A phenylalanine on a β-strand sits at the centre of this site, with polar and charged residues around it. The target is the UPF0235 protein SAMN02745702_02688 from Desulfovibrionaceae, or possibly one domain of it, and the binder is an 83-residue helical minibinder.

Target sequence: MPLPEYAKQHDSEHWTLDVWVQPGAKKSQVEGLHDGCLKIRLMAPAVENKANKALVAFIAKELSLKKNKVQIFRGEKNRRKTVMVEAGAEPSWPV

Starting binder: QKELEKELEKLLKKLDGEEAIDLIVIFNSYLRRKAKKNKEIRKEYKDMISFLQKHGEDIDDEKVLRIFKRKFLRLLKKALKSQ

In silico complex, binder last:
């Protein structure tokens, strides 16, 4: 089973996702791929703290995980971000 | 314990930026659990994560990588010593 280009498994419980985030949307949603990243339009103001919190919540919901299992790891001030995910089984990737 | 810490330091010296990040991802849940129980570890964990969030895109830079490795090793040593 090949992983999507934006996802990497580091061990049985630890995963990372590369995402491309576009804030200011009317509705948060996955919009396919952008430059090998999972593209997410995010319903949040373009204010770093609020956008990052909304992103974590959105990804947790999409993967059916608790928020404390999802953490932005790199790219806090960048549209391209790396997100850590803790999950005991392979997540259901949105695309 | 001192022997384990020396081996960890040797390992970290060998790693490039992406390998070092891979290692912290694997240790993240362990370190978060330790940080939850210990205020000093929590402060250092948050400092390391904030550093990565701000500078991790430049992890291949020798100075950035060296700073990250120092923060990670210091934190890991404290976590290993705690209950």
């Amino acid at each position: 089973m090949p992983l999507p280009e934006y996802a990497k498994q580091h061990d049985s419980e630890h995963w990372t996702l590369d995402v491309w985030v576009q804030p200011g949307a009317k509705k948060s949603q996955v919009e396919g791929l952008h430059d090998g990243c999972l593209k997410i339009r995010l319903m949040a103001p373009a204010v770093e703290n609020k956008a990052n919190k909304a992103l974590v919540a959105f990804i947790a919901k999409e993967l059916s995980l608790k928020k404390n299992k999802v953490q932005i790891f790199r790219g806090e001030k960048n549209r391209r971000k790396t997100v850590m995910v803790e999950a005991g089984a392979e997540p259901s990737w949105p695309v | 314990q001192k022997e384990l810490e020396k081996e960890l330091e040797k390992l970290l010296k060998k790693l490039d930026g992406e390998e070092a990040i891979d290692l912290i991802v694997i240790f993240n849940s362990y370190l978060r659990r330790k940080a939850k129980k210990n205020k000093e570890i929590r402060k250092e964990y948050k400092d390391m994560i904030s550093f990565l969030q701000k500078h991790g895109e430049d992890i291949d830079d020798e100075k950035v990588l060296r700073i990250f490795k120092r923060k990670f090793l210091r934190l890991l040593k404290k976590a290993l010593k705690s209950q």

All structures and changes in binding here are computed, and none is measured. At the start, the binder's I21, I24 and V25 (helix 2) and L52 (helix 3) surround that phenylalanine, target F73. Helix 2 also runs past target H10 and H14, while helix 3 and the following loop track the target from Q71 to N78. Every edit is to the binder, and each round is compared with the incumbent, the best design so far.

Round 1 tries A20L/I21L, and predicted binding is essentially unchanged. Position 20 on helix 2 makes no lasting contact as either residue, and L21 lies against target F73 and R74 just as isoleucine does. The starting design stays.

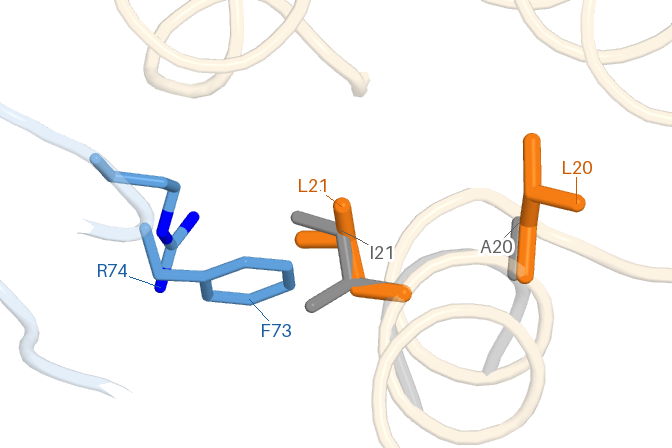
A20L/I21L beside target F73 and R74, with old side chains in gray, new ones in orange and target residues in blue. Throughout, dashed lines are the polar contacts of just the one model drawn; a bond that most other predictions lack is treated as absent in the text.

In round 2, V25I/L52P scores below the incumbent, and the model cannot place the variant reliably. In the incumbent, V25 nestles among target H10, T16, F73 and M84, and L52 also touches F73. Proline probably distorts helix 3, though the larger isoleucine may contribute.

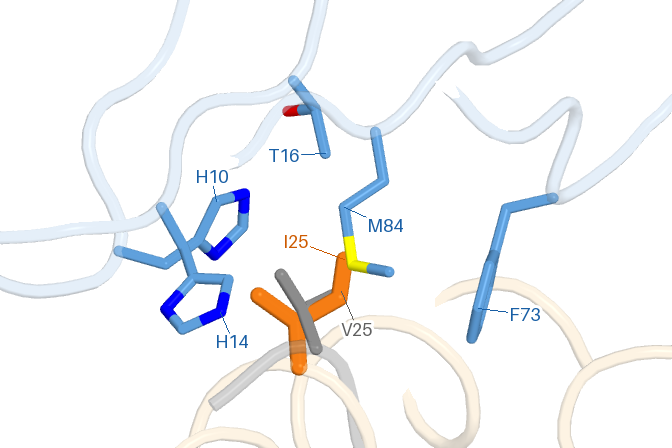
V25I with target H10, H14, T16, F73 and M84.

Round 3, I21L/I26R, is predicted to improve binding and becomes the incumbent. L21 keeps its contacts with target F73 and R74. On helix 2, R26 rests against target H10 as isoleucine did and adds a hydrogen bond to its backbone, while binder D22 loses a salt bridge to target K8. Since I21L made no apparent difference in round 1, arginine is the likelier cause, though it is not tested alone.

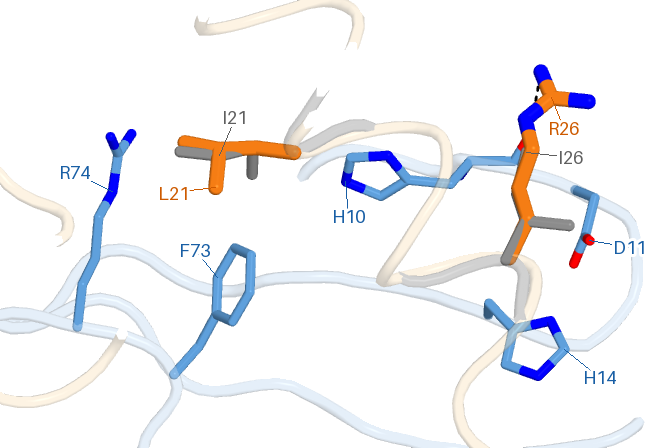
I26R/I21L with target H10, D11, H14, F73 and R74.

With D22M/I59M in round 4, predicted binding is sharply reduced and no dependable complex emerges. D22 on helix 2 hydrogen-bonds to target H10, which methionine is poorly equipped to do, whereas I59 in the loop only grazes target R74. That points toward position 22 without proving it.

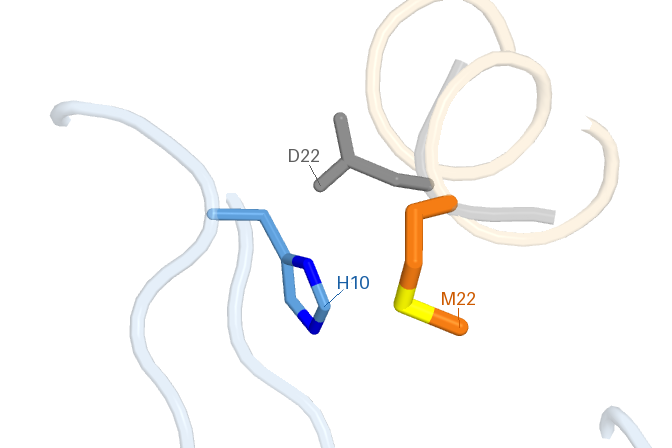
D22M beside target H10.

Round 5 brings R26M/Q53T, which is predicted to impair binding. M26 touches target H10 and D11 but gives up the backbone hydrogen bond. On helix 3, T53 hydrogen-bonds to target E76 but loses glutamine's bonds to the backbone of target I72 and G75. The return of the salt bridge between binder D22 and target K8 evidently does not compensate.

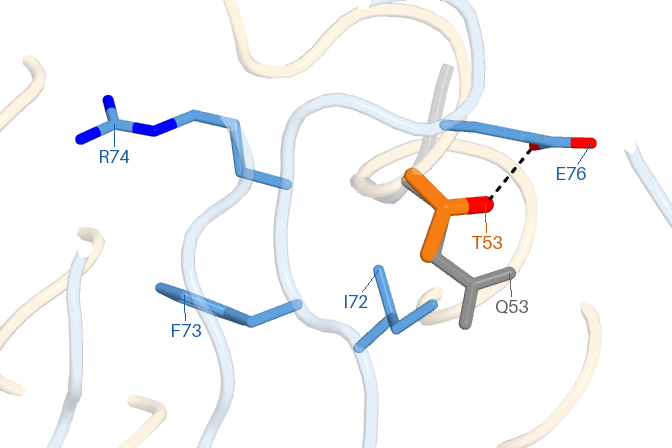
Q53T with target I72, F73, R74 and E76.

R32K/E57D, in round 6, scores above the incumbent and replaces it. K32 on helix 2 keeps the hydrogen bond to the backbone of target N68 and forms a salt bridge with target E86, which arginine had at the start but lacks by this stage. In the loop, the shorter D57 still hydrogen-bonds to target N78. Binder Q53 also gains contacts with target I72 and the F73 backbone. Both edits conserve charge, so the gain may come from a better fit of either side chain.

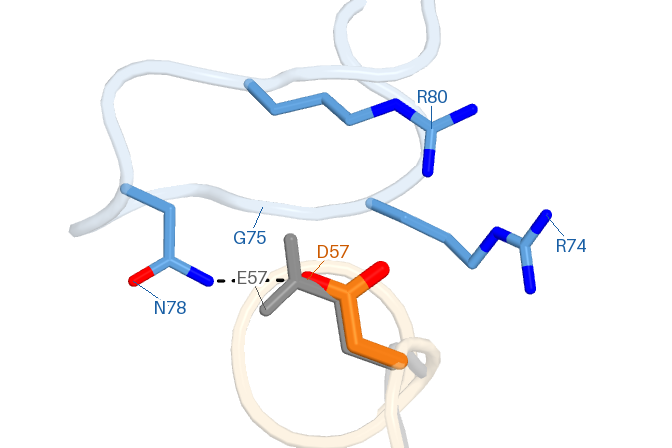
E57D with target R74, G75, N78 and R80.

Round 7 tests R26Q/L52D, and it scores far below the incumbent, with no trustworthy binding mode. The edits replace the arginine that bonds to target H10 and put a carboxylate where leucine covers target F73. Burying a charge against an aromatic ring is usually costly, so L52D is a plausible cause.

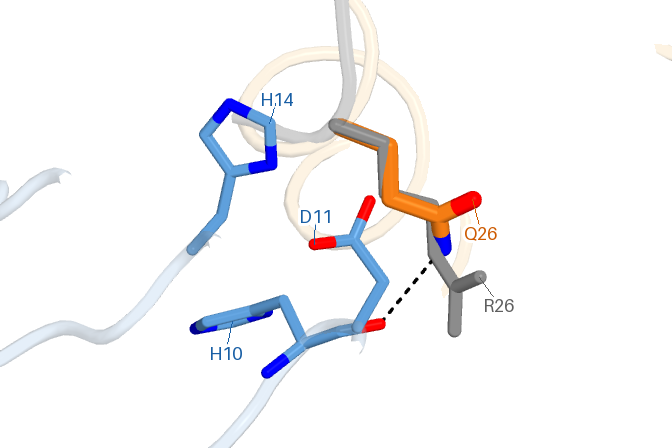
R26Q with target H10, D11 and H14.

In round 8, R26F/D57E is predicted to impair binding severely, and the binder's position becomes uncertain. A phenylalanine side chain cannot supply arginine's hydrogen bond to target H10, and glutamate lengthens the residue that meets target N78. Earlier incumbents dock with E57, which casts more suspicion on F26.

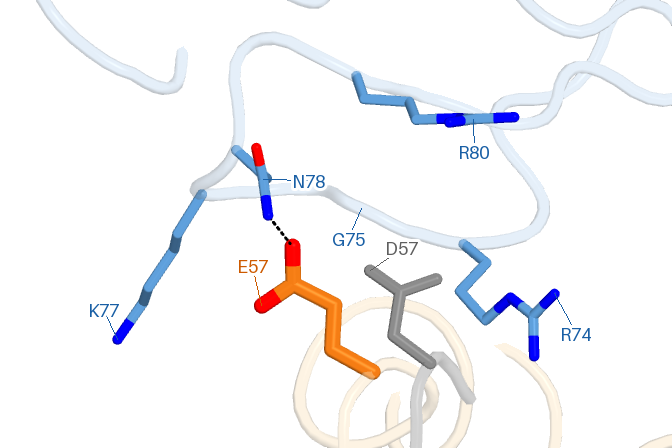
D57E with target R74, G75, K77, N78 and R80.

For round 9, L21H/Q53E, predicted binding is greatly reduced, again without a reliable complex. Histidine brings a polar ring to the nonpolar contact with target F73. Glutamate lacks the amide that can donate a hydrogen bond to the backbone of target I72, and it puts negative charge near target E76. Either could be harmful.

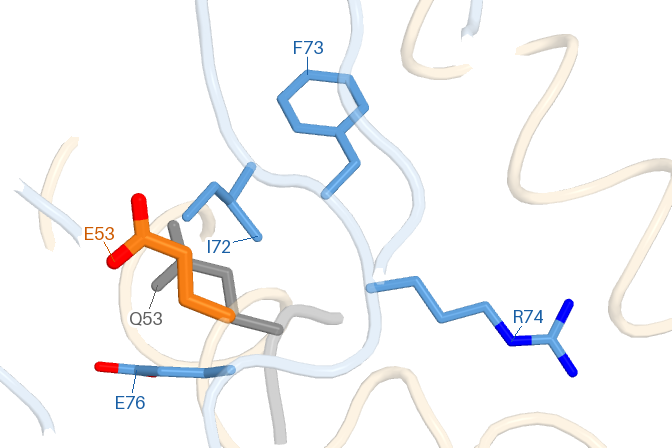
Q53E with target I72, F73, R74 and E76.

Round 10's V25W/D57L scores below the incumbent. W25 keeps valine's neighbours and also reaches target H14, as does a new hydrogen bond from binder N28. However, binder L21 leaves target F73, and binder D22 and R26 lose their hydrogen bonds to target H10, suggesting that the large ring displaces helix 2. L57 lies against target R74, G75 and N78 but cannot make aspartate's hydrogen bond.

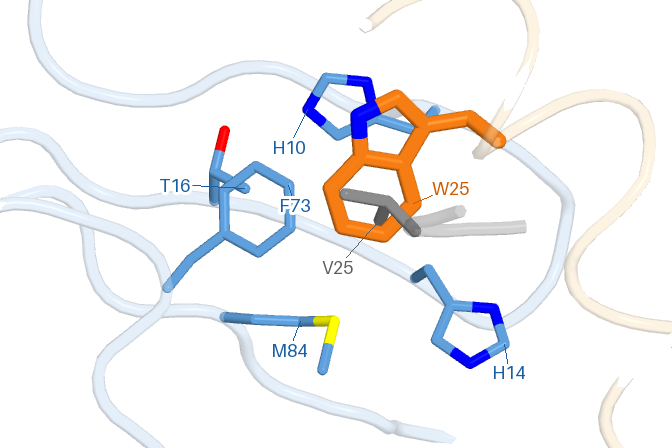
V25W with target H10, H14, T16, F73 and M84.

Round 11 is S29T alone, and predicted binding is about the same. On helix 2, threonine preserves serine's hydrogen bond to target H14 and adds one to target E86, but no longer packs against H14. Either small hydroxyl seems to serve, and S29 stays.

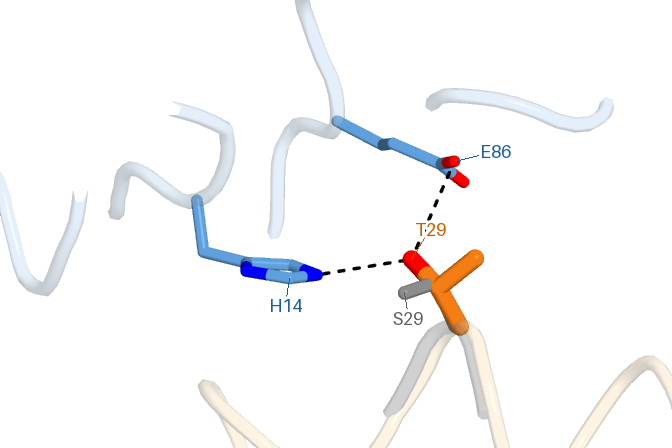
S29T with target H14 and E86.

R26E/N28Q in round 12 scores far below the incumbent, and the model settles on no convincing arrangement. E26 reverses the charge beside target H10, close to the acidic target D11. N28 on helix 2 hydrogen-bonds to target Q71 and touches M84, and glutamine may be too long for that spacing. The two effects cannot be separated.

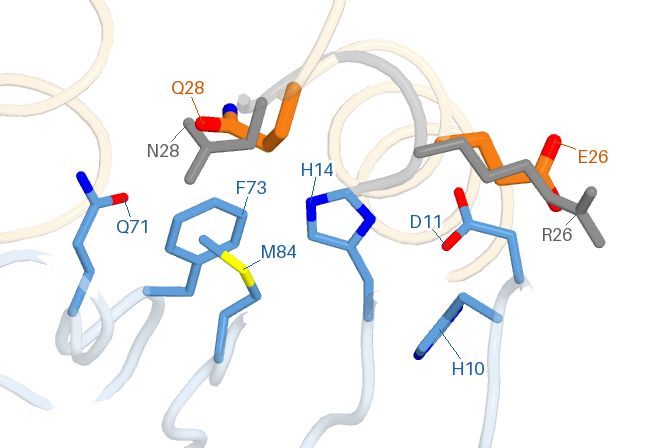
N28Q/R26E with target H10, D11, H14, Q71, F73 and M84.

Round 13, D22N/D57G, is predicted to impair binding. N22 still touches target H10, but neither it nor binder R26 hydrogen-bonds there now. G57 has no side chain to offer target N78 and only brushes R74, while binder Q53 loses its contacts with target I72 and the F73 backbone. Both aspartates may help hold their neighbours in place.

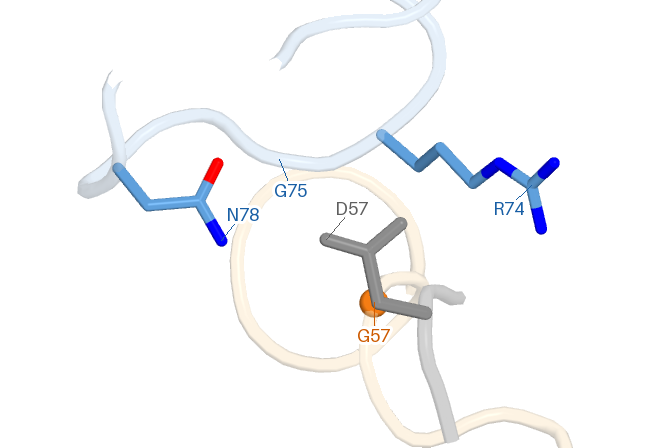
D57G with target R74, G75 and N78.

Predicted binding under round 14's E18Y/D57E is reduced. On helix 2, tyrosine forfeits E18's salt bridge with target R74 and finds no steady replacement. E57 merely skims target R74, G75, N78 and R80, and binder Q53 again loses the contacts it gained in round 6. That pattern is consistent with aspartate fitting the loop better, although the lost salt bridge could also explain the result.

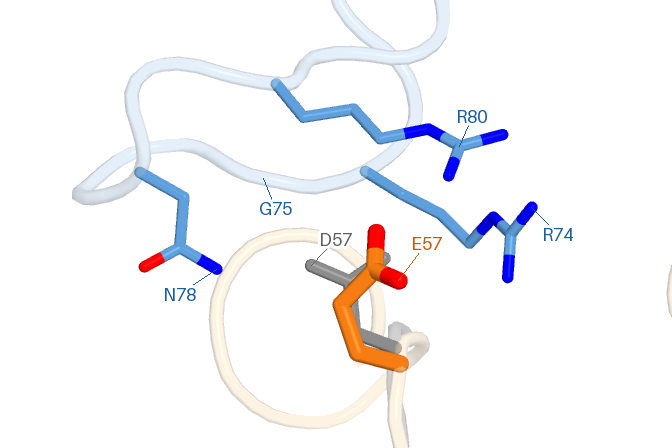
D57E with target R74, G75, N78 and R80.

Round 15 tries L52V, which is predicted to improve binding and is carried forward. Valine sits against target F73 just as leucine does, so that contact does not explain the gain. A smaller nonpolar side chain may let helix 3 settle more comfortably, without the kink of proline or the charge of aspartate.

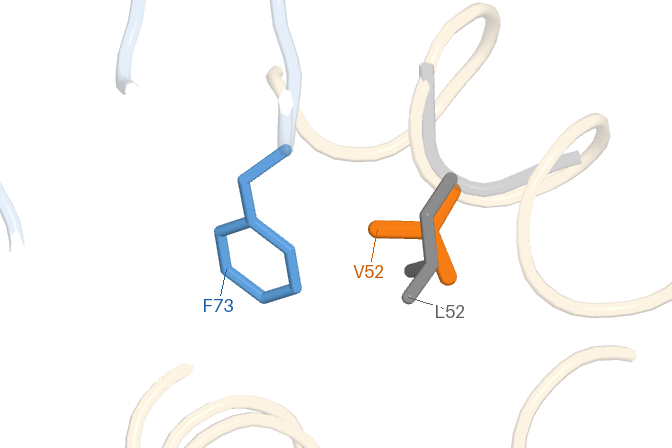
L52V beside target F73.

In round 16, Q53A/G56E scores far below the incumbent. A53 hardly reaches target F73 and loses glutamine's network along I72 to E76. E56 in the loop keeps glycine's backbone bond to target R74 and adds hydrogen bonds to target G75 and N78. Yet the salt bridges from binder E18 and D57 to target R74 disappear, as does the one from binder K32 to target E86. The new bonds appear to come at the expense of the wider fit.

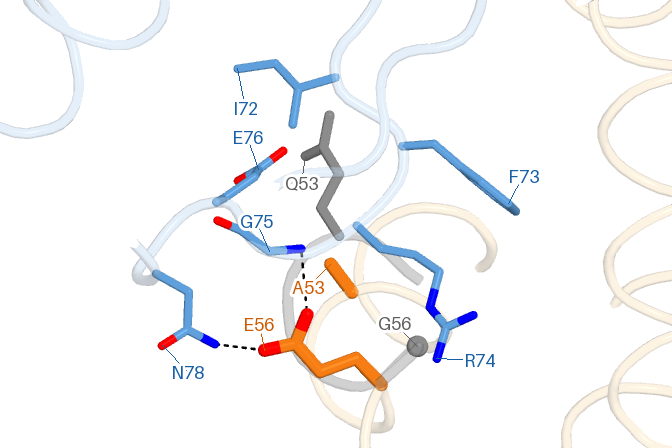
Q53A/G56E with target I72, F73, R74, G75, E76 and N78.

V25R/I59L, in round 17, is predicted to impair binding heavily and yields no credible docking. Arginine would force a long, charged side chain into valine's niche by target F73 and M84. That seems a likelier problem than a conservative edit at position 59, on the fringe of target R74.

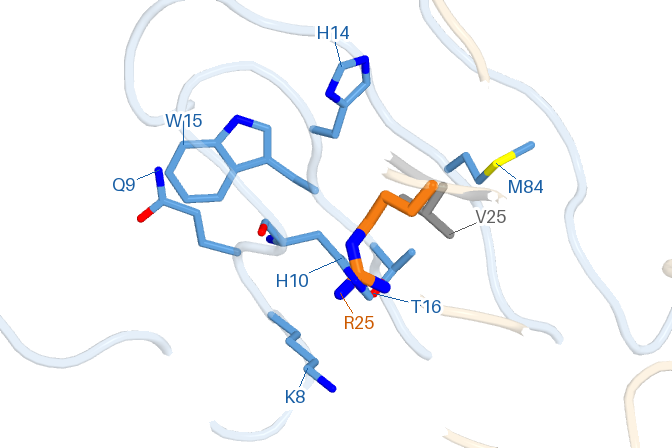
V25R, laid onto the earlier design's pose, with target K8, Q9, H10, H14, W15, T16 and M84.

With E19Q/Q53R in round 18, predicted binding is improved, and both edits are kept. Position 19 on helix 2 has no stable contact before or after. R53 gives up the hydrogen bond to the backbone of target I72 but still packs there, retains the backbone contacts with target F73, G75 and E76, and adds a salt bridge to E76. Binder S29 stops packing against target H14. The new charge pair is the natural explanation, though E19Q also makes the binder less negative and may contribute.

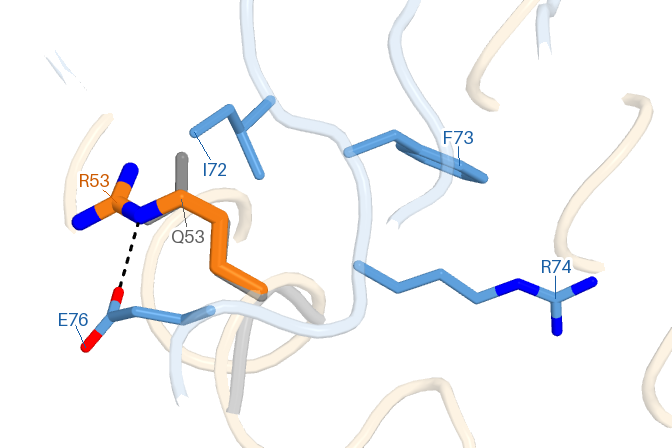
Q53R with target I72, F73, R74 and E76.

This last incumbent is the best design overall. It carries E19Q/I21L/I26R/R32K/L52V/Q53R/E57D and scores far above the start, with a confidently predicted interface.

Final binder: QKELEKELEKLLKKLDGEQALDLIVRFNSYLKRKAKKNKEIRKEYKDMISFVRKHGDDIDDEKVLRIFKRKFLRLLKKALKSQ

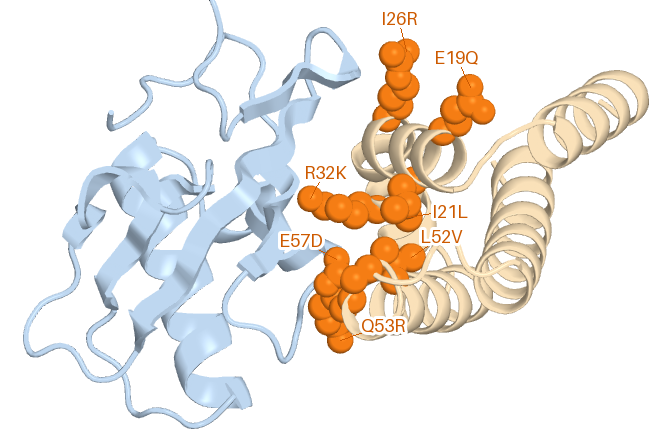
The final complex, with the target in pale blue, the binder in pale orange and side chains that differ from the start as orange spheres.

For this target, the predictions favor a compact nonpolar patch around F73: leucine or isoleucine at binder position 21, isoleucine at 24, and valine at 25 and 52. Around it they favor polar side chains matched in charge and length. Along helix 2, binder E18 pairs with target R74, D22 and R26 meet target H10, N28 meets target Q71, serine or threonine at 29 meets target H14, and K32 reaches target N68 and E86. Further on, binder Y45 bonds to target Q71, R53 pairs with target E76, G56 bonds through its backbone to target R74, and D57 engages target R74 and N78.

The predictions argue against bulk or charge at 25, proline or charge at 52, a polar ring at 21, an acid or a short side chain at 53, and giving up the acids at 18, 22 and 57 or the arginine at 26. Most of these warnings come from paired edits, so they are less certain for any one position than the predicted preference for valine over leucine at 52.